The starting design is an antibody Fv modelled against peptide methionine sulfoxide reductase MsrB. It sits on a surface made largely of loops, with CDR-H2 reaching across to nearby strands and VL meeting helical residues at the edge. All structures and outcomes here come from computation, and no affinity has been measured.

Target: MTYRVNKTDEQWRAELSPEQYAVLRQAGTERAWTGELLDEHRAGLYTCAACGAELFRSGTKFDSHCGWPSFYESVRPEAVELIEDTSHGMVRTEVRCANCGSHLGHVFPDGFGTPTGDRYCMNSLSLSFAPEEPAS

Starting design: VH: EVQLLESGGGLVQPGGSLRLTCATSGFTFKYSTESWVRQAPGKGLEWVSSYDNSDGFMYYADSVKGRFTISRDNSKSTLSLHMNSLRAEDSALYFCAKESYDESTKILEESWGQGTLVTVSS VL: DIQMTQSPSTLSASVGDRVTITCRASQSIRSLLAWYQQKPGKAPKLLIYTASKLQSGVPSRFSGSGSGTEFTLTISSLQPDDFATYYCQHDLLWPLTFGQGTKVEIK

Predicted starting complex, target first:
Amino acid sequence: MTYRVNKTDEQWRAELSPEQYAVLRQAGTERAWTGELLDEHRAGLYTCAACGAELFRSGTKFDSHCGWPSFYESVRPEAVELIEDTSHGMVRTEVRCANCGSHLGHVFPDGFGTPTGDRYCMNSLSLSFAPEEPAS
Amino acid sequence: EVQLLESGGGLVQPGGSLRLTCATSGFTFKYSTESWVRQAPGKGLEWVSSYDNSDGFMYYADSVKGRFTISRDNSKSTLSLHMNSLRAEDSALYFCAKESYDESTKILEESWGQGTLVTVSS
Amino acid sequence: DIQMTQSPSTLSASVGDRVTITCRASQSIRSLLAWYQQKPGKAPKLLIYTASKLQSGVPSRFSGSGSGTEFTLTISSLQPDDFATYYCQHDLLWPLTFGQGTKVEIK
């Protein structure tokens, strides 16, 4: 699949912090309960930290009690790419930014009580948050 | 109180195998990370492997990848470390540790076992 | 991998002294650092997590500070029970790593 944003490893390393690069380009995982966006509760938009593409709205964020920021739905179906991950003897679904191919996290079918039944379990380091301006 | 008890250490020849187990007892929170940390005689602490009980992910130090396998048996409340292709540098006291997080109170609970000794020698 | 470097390696001190141990990370770990105390023949004991949060049951003479790449453990008035080896550990990303340790000895 060809992404809209294609950069060399050297370009990505120059633009991303080392910890962002580890997650977004090398599929690293944050420690549970440590991510800066876990307790982010303001209204706003979550974007890809690598390319800025819109990925999730605050209205779909929920407390999944798993230790990572969790969403039940992306802003649009085509905003993310879902890849089957059968490594390590388990079937899991990797979530990538569809615009640049960066690793974001995984989605699980255990979002019970949500409108979609899905739990998009995302690394805080893979996302940036843009707060919604107050309507005052 | 969470109690951890390691077992399965011993003397083994290079290239050999051992299975360590860590039995957990006492009250614990639903979400936890369980780990093996080792310490060679007279040396510092080295993280070896962890099992994240939230999603079943397993993590390994580069020094043990491909040789060690972590697993958990939830029915017996035991964590295991299967060690293959053992080397002299794997000789250490192996601790298990359990880290639990209470989301509502923001309190971290961490417990350690007393360790089990592994000696790899000809 | 994120490397954790402690200093000093060994520190000699007397009861009542103010003791300071430093830990440097090879890249920013924000505030995601833990401090452990270990006595010979015993398991490590968590003292401080998230750089500055004191674990339950740890005496208030222990304190932690720092963020980014530089962190400090301070014992405000050293007690006989505090002669031990101290380790820092980052908690940002897998894999986890410990510092090499700082042994606090009686002068």

Numbering runs sequentially along each chain, with no antibody scheme applied. Binder residues are marked VH or VL, and unmarked residues belong to the target.

The target's Arg31 forms salt bridges with VH Glu99 and VL Asp91, lies against VL Trp94 and VL Leu96, and shares a backbone hydrogen bond with VL Leu92. Nearby, Trp33 meets VH Tyr31, VH Tyr101 and VH Glu103. VH Phe57 rests on the strand residues Arg92 and His106, while VL Arg30 pairs with Glu36.

Trial 1 introduces VH Phe29→Leu/VH Ser100→Ile/VL Leu33→Val, at positions that make no steady contact with the target. Predicted affinity increases, and all three mutations are carried forward. The new side chains also lack steady contacts, although VH Ser54 now lies against Trp68. The mutations may adjust how the binding loops are supported, but the contacts do not show which one matters.

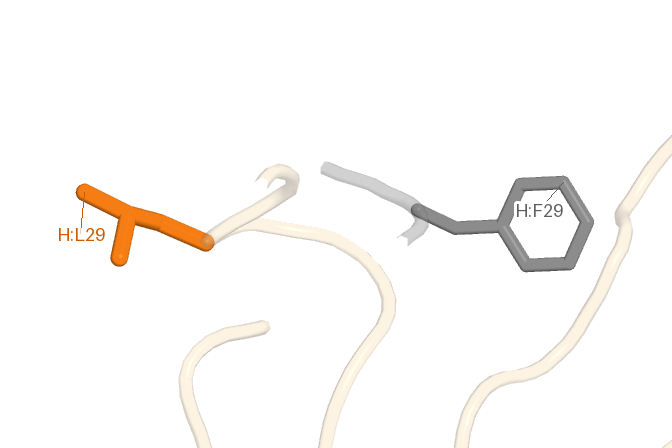
VH Phe29→Leu is shown with the old binder laid onto the new pose, the old side chain gray and the new one orange, and no target residue (blue in other close-ups) near enough to draw. Throughout, dashed lines are the polar contacts of just the one model drawn; the text goes by what most predictions agree on, which may be fewer bonds.

Trial 2 makes VH Phe57→Gly/VH Glu103→Asp. In the best design so far, the phenylalanine covers Arg92, His106 and Phe108, while the glutamate touches Trp33 and hydrogen-bonds to His65. Computed binding goes down, and the pair is dropped. Glycine only grazes Arg92, and the shorter aspartate keeps Trp33 but loses His65 and sits near the like-charged Asp39. Lost packing and charge repulsion could both contribute.

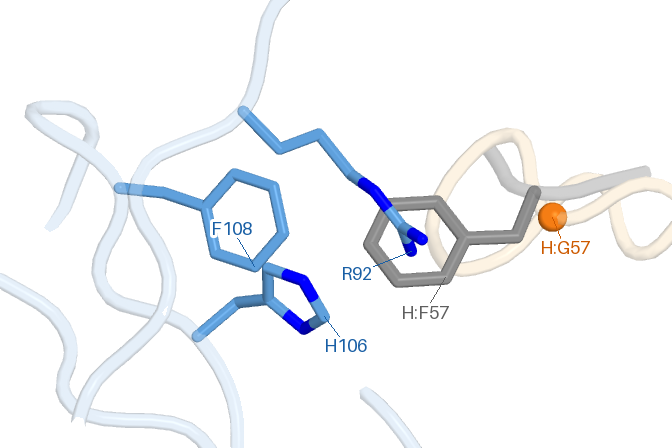
VH Phe57→Gly is shown with target Arg92, His106 and Phe108.

Trial 3 combines VH Asp52→Tyr/VH Ser54→Asn/VL Trp94→Tyr. The aspartate brushes Ala32 and Trp68, the serine rests on Trp68, and the tryptophan contacts Thr29 and Arg31. Predicted affinity is essentially unchanged, so the best design so far stands. VH Tyr52 fits against Ala32 and Trp68 and hydrogen-bonds to the Cys66 backbone, but VH Asn54 leaves Trp68. VL Tyr94 keeps the backbone bond to Thr29 and trades packing there for a hydrogen bond to Arg31. With VH Tyr31 also losing Trp33, gains and losses may cancel.

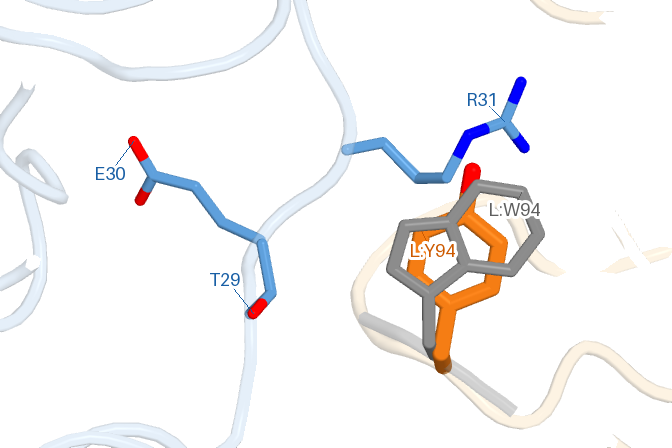
VL Trp94→Tyr is shown with target Thr29, Glu30 and Arg31.

Trial 4 tests VH Tyr31→Phe/VH Phe57→Ser. The tyrosine lies against Trp33 and His65 and hydrogen-bonds to the His65 backbone, while the phenylalanine covers Arg92, His106 and Phe108. The pair is predicted to diminish binding greatly and is discarded. No reliable pose emerges, so there are no new contacts to read. Removing a hydroxyl in one loop and a ring in another may loosen both attachments at once.

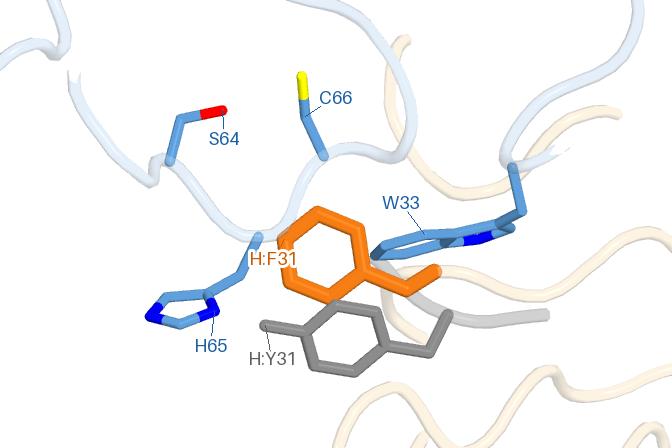
VH Tyr31→Phe is shown with target Trp33, Ser64, His65 and Cys66.

Trial 5 makes VH Phe57→Lys/VH Tyr59→Gln, replacing the ring on the target strands and a ring that rests on Thr29. Predicted affinity decreases sharply, and neither mutation is kept. The Fv again cannot be placed with confidence. Lysine would bring a positive charge toward Arg92 and offer no flat face to His106 or Phe108, though the glutamine may share responsibility.

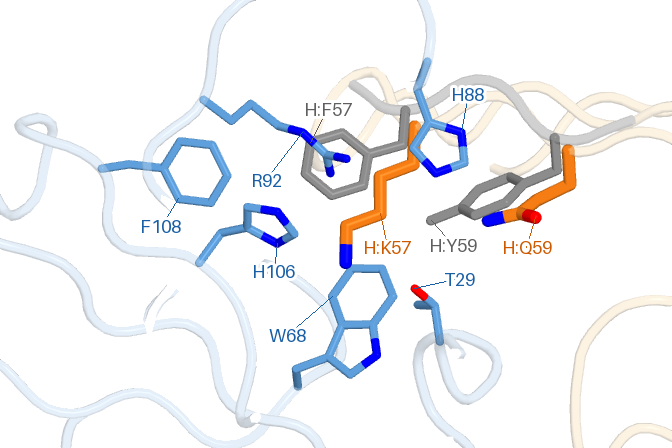
VH Phe57→Lys/VH Tyr59→Gln is shown with target residues including Thr29, Arg92, His106 and Phe108.

Trial 6 pairs VH Tyr59→Phe/VL Ser28→His. The tyrosine rests on Thr29, and the serine just reaches Glu19. Computed binding goes up, making this the best design so far. Both new residues keep much the same contacts, and the differences appear elsewhere. VH Asp55 moves from Trp68 to Phe108 and forms a salt bridge with Arg119, despite approaching Asp110. VH Ser54 also leaves Trp68, and VH Tyr31 loses its bond to His65. The new ion pair may outweigh these costs, but neither mutation can be credited alone.

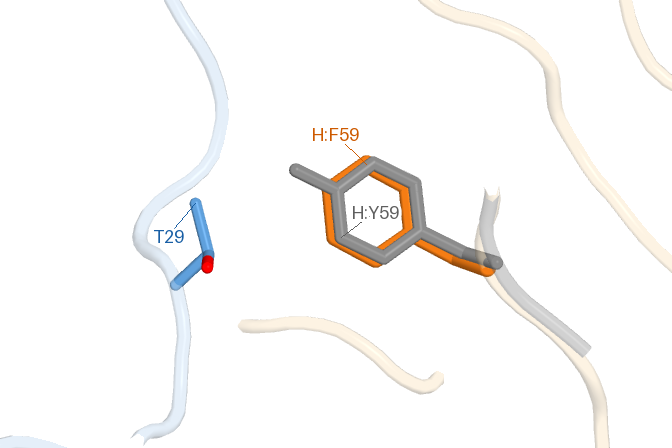
VH Tyr59→Phe is shown with target Thr29.

Trial 7 introduces VL Gln27→Arg/VL Arg30→Asn. The glutamine hydrogen-bonds to Glu19, while the original arginine pairs with Glu36 and bonds to the Thr34 backbone. Computed binding goes down steeply, and the mutations are set aside. VL Arg27 touches Pro18 without pairing with Glu19, and VL Asn30 scarcely reaches Glu36. The loop's net charge is preserved, which suggests that the placement of its polar groups matters more than their total charge.

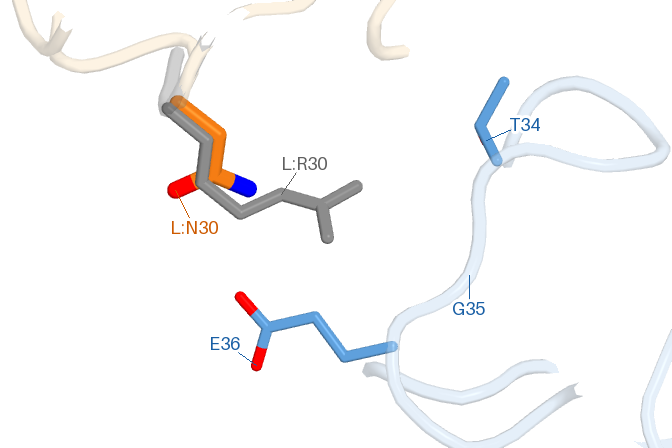
VL Arg30→Asn is shown with target Thr34, Gly35 and Glu36.

Trial 8 tests VL Arg30→Tyr/VL Leu93→Gln. The arginine engages Thr34 and Glu36, and the leucine lies among Glu19, Glu30 and Leu125. A large decrease in predicted affinity follows, so the best design so far is retained. The pose is too uncertain to interpret. Tyrosine probably cannot reproduce arginine's polar contacts, and glutamine may fit poorly where a nonpolar side chain sits.

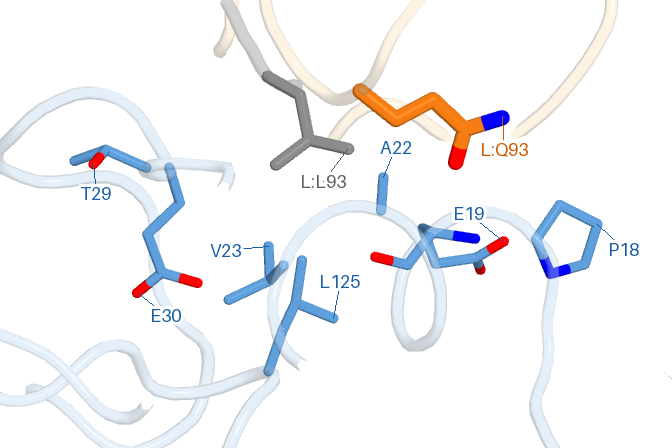
VL Leu93→Gln is shown with target residues including Glu19, Glu30 and Leu125.

Trial 9 makes VL Gln27→Tyr/VL Leu96→Thr. The glutamine bonds to Glu19, and the leucine flanks Arg31. This combination is predicted to boost binding, and both mutations are carried forward. VL Tyr27 lies across Pro18 and Glu19, VL Thr96 only skims Arg31, and VH Ser54 gains a hydrogen bond to the Cys66 backbone. Aromatic rings often pack well against proline, offering one possible explanation. The gain comes even though VL Arg30 loses its salt bridge and VL Leu93 leaves Glu19.

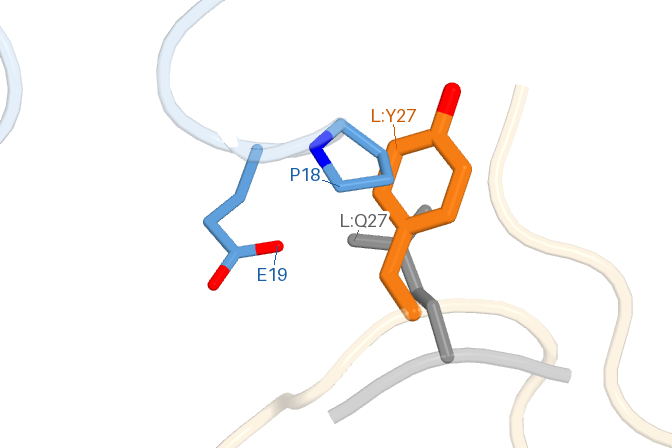
VL Gln27→Tyr is shown with target Pro18 and Glu19.

Trial 10 combines VH Glu99→Ser/VH Tyr101→Glu/VL Tyr27→Phe. The glutamate pairs with Arg31, VH Tyr101 leans on Trp33, and VL Tyr27 covers Pro18 and Glu19. Predicted affinity decreases greatly, and the set is rejected. Without a dependable pose, the explanation rests on chemistry. Losing a charge partner for Arg31 and an aromatic partner for Trp33 seems more disruptive than removing a hydroxyl in VL, but the effects are not separated.

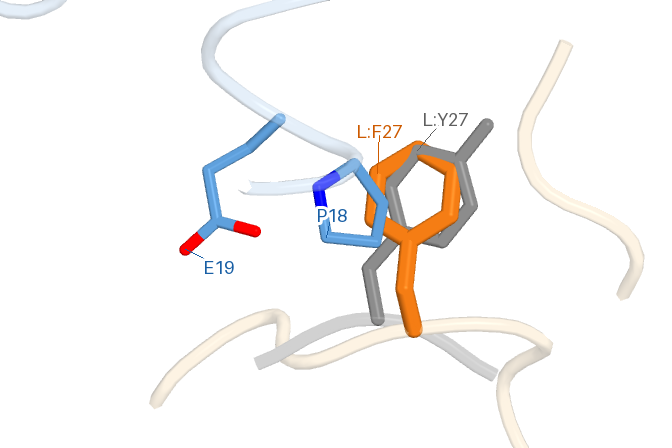
VL Tyr27→Phe is shown with target Pro18 and Glu19.

Trial 11 introduces VH Asp52→Ile/VL Leu92→Arg. The aspartate lightly touches Trp68, and the leucine shares a backbone hydrogen bond with Arg31. The mutations are predicted to diminish binding severely and are not kept. VH Ile52 settles against Trp68, while VL Arg92 contacts Leu125 and loses the backbone bond. Arginine has the same backbone groups as leucine, so the loss may reflect a shifted loop. VL Arg30 regains its salt bridge with Glu36, which evidently does not compensate.

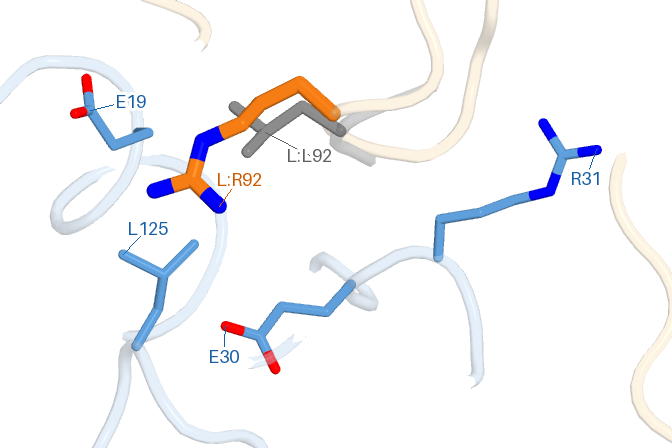
VL Leu92→Arg is shown with target Glu19, Glu30, Arg31 and Leu125.

Trial 12 tests VH Asp55→Trp/VL Arg30→Gln/VL Asp91→Glu. VH Asp55 touches Phe108, pairs with Arg119 and bonds through its backbone to Arg92. VL Arg30 engages Thr34 and Glu36, and VL Asp91 pairs with Arg31. Computed binding goes far down, leaving the best design so far in place. The tryptophan spreads over Thr29, Trp68, Phe108 and Cys121, but both of those salt bridges and the Thr34 bond disappear, and VH Tyr31 leaves Ala32 and Trp33. Broader nonpolar contact apparently cannot make up for these losses.

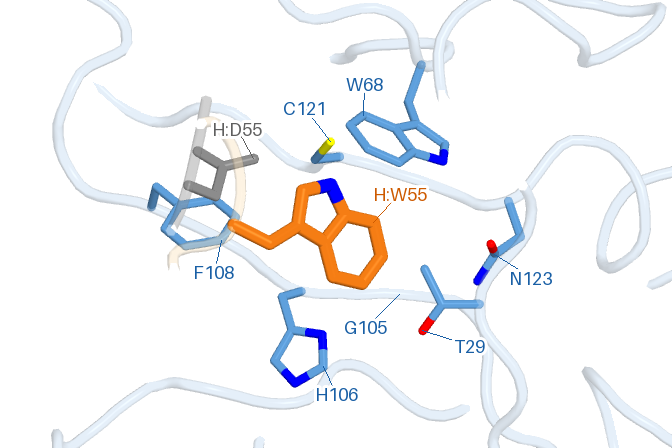
VH Asp55→Trp is shown with target residues including Thr29, Trp68, Phe108 and Cys121.

Trial 13 makes VH Phe57→His/VH Tyr101→Gln. The phenylalanine sits on Arg92, His106 and Phe108, and the tyrosine on Trp33. Predicted affinity decreases steeply, and both mutations are dropped. No trustworthy placement is found. Histidine retains a ring but is smaller and more polar, and glutamine has none, so packing may weaken at both sites.

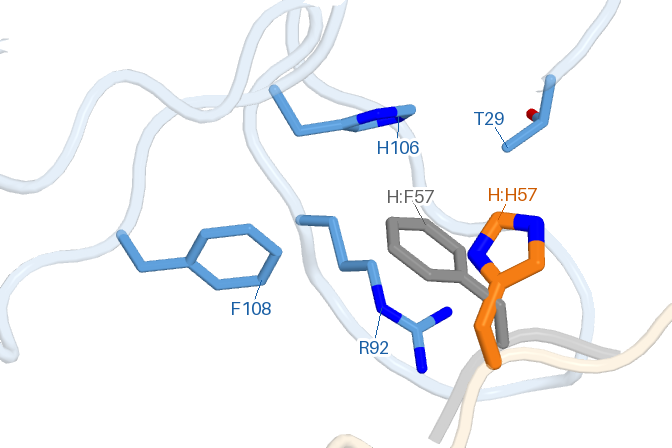
VH Phe57→His, with the variant laid onto the earlier design's pose, is shown with target Thr29, Arg92, His106 and Phe108.

Trial 14 pairs VL His28→Asn/VL Trp94→Gln. The histidine brushes Glu19, and the tryptophan lies against Thr29 and Arg31. Computed binding goes down, and the pair is left behind. The asparagine still brushes Glu19. The glutamine keeps Arg31 and the backbone bond to Thr29 but loses the packing against Thr29, while VH Ser54 loses its Cys66 bond. Since the variant with VL Tyr94 holds level in trial 3, an aromatic side chain may be preferred here.

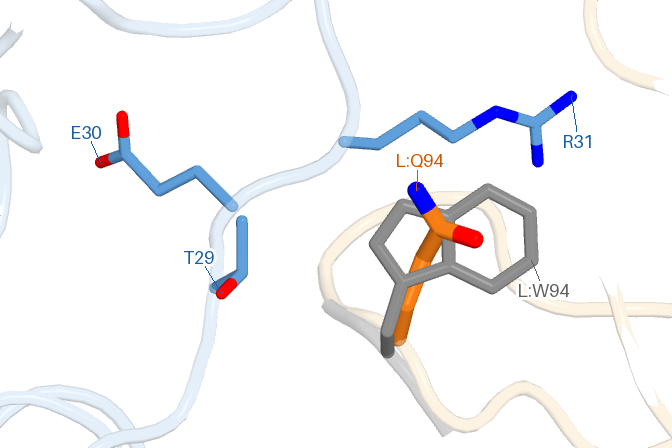
VL Trp94→Gln is shown with target Thr29, Glu30 and Arg31.

Trial 15 introduces VH Ser54→Asn/VH Gly56→Ser. The original serine hydrogen-bonds to the Cys66 backbone, and the glycine's backbone bonds to Arg92. The pair is predicted to diminish binding and is not adopted. VH Asn54 touches Cys66 without the hydrogen bond, while VH Ser56 keeps the Arg92 bond and adds contact with Met90. The asparagine also appears in the neutral trial 3, when there is no such serine bond to lose. The cost here may come from that bond or from restricting a flexible glycine position.

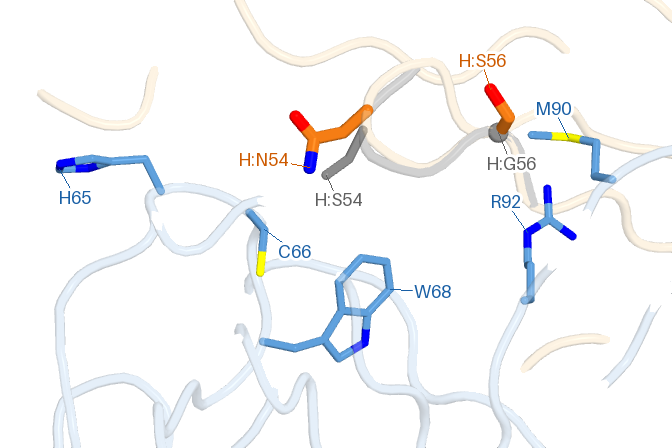
VH Ser54→Asn/VH Gly56→Ser is shown with target His65, Cys66, Trp68, Met90 and Arg92.

Trial 16 tests VL Asp91→Glu/VL Leu93→Val. The aspartate forms a salt bridge with Arg31, and the leucine rests on Glu30. Predicted affinity decreases sharply, and neither mutation is kept. The valine contacts Thr29 and Glu30, but the glutamate merely grazes Arg31 and Thr34, and VH Phe57 loses Arg92. As in trial 12, the longer acid fails to form the salt bridge, suggesting that reach matters as well as charge.

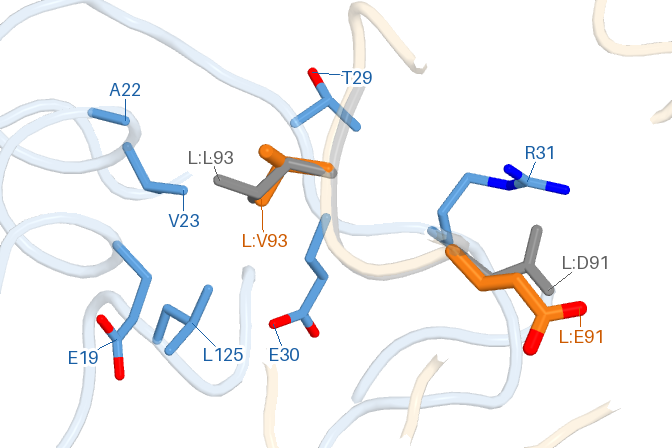
VL Asp91→Glu/VL Leu93→Val is shown with target residues including Thr29, Glu30 and Arg31.

The overall best is the design from trial 9, carrying VH Phe29→Leu/VH Tyr59→Phe/VH Ser100→Ile and VL Gln27→Tyr/VL Ser28→His/VL Leu33→Val/VL Leu96→Thr. Its predicted affinity is far above that of the start, and its interface is modelled with confidence.

Final design: VH: EVQLLESGGGLVQPGGSLRLTCATSGFTLKYSTESWVRQAPGKGLEWVSSYDNSDGFMFYADSVKGRFTISRDNSKSTLSLHMNSLRAEDSALYFCAKEIYDESTKILEESWGQGTLVTVSS VL: DIQMTQSPSTLSASVGDRVTITCRASYHIRSLVAWYQQKPGKAPKLLIYTASKLQSGVPSRFSGSGSGTEFTLTISSLQPDDFATYYCQHDLLWPTTFGQGTKVEIK

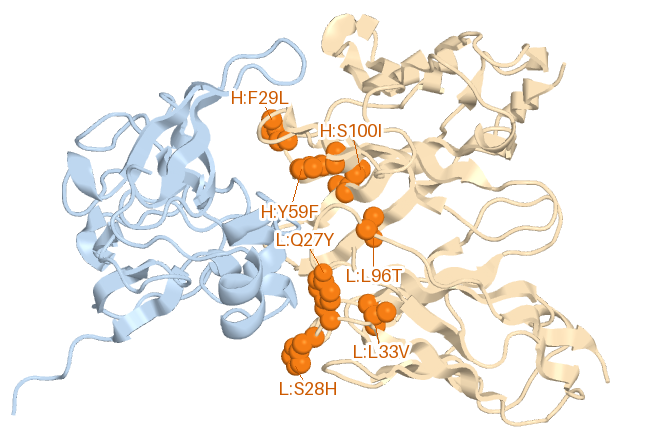
The whole final complex is shown with the target pale blue, the binder pale orange and the side chains that differ from the start as orange spheres.

Because every trial changes several residues, the preferences of single positions remain inferences. The predictions favor a binder that surrounds the target's Arg31 with a short acid at VL Asp91, a second acid at VH Glu99, an aromatic residue at VL position 94 and an intact backbone bond from VL Leu92. They also favor VH Phe57 against Arg92, His106 and Phe108, with VH Tyr31, VH Tyr101 and VH Glu103 around Trp33. Polar support comes from VL Arg30 reaching the Thr34 backbone, and from the compact VH Ser54, VH Asp55 and VH Gly56 meeting Cys66, Arg119 and Arg92.

Predicted gains come with mutations mostly at the rim or behind the contact surface, including tyrosine at VL position 27 against Pro18 and phenylalanine at VH position 59 against Thr29. The predictions disfavor small or polar replacements for the central aromatic residues, lengthening VL Asp91, placing arginine at VL position 92, replacing VL Arg30, and giving up well-placed polar bonds for extra bulk.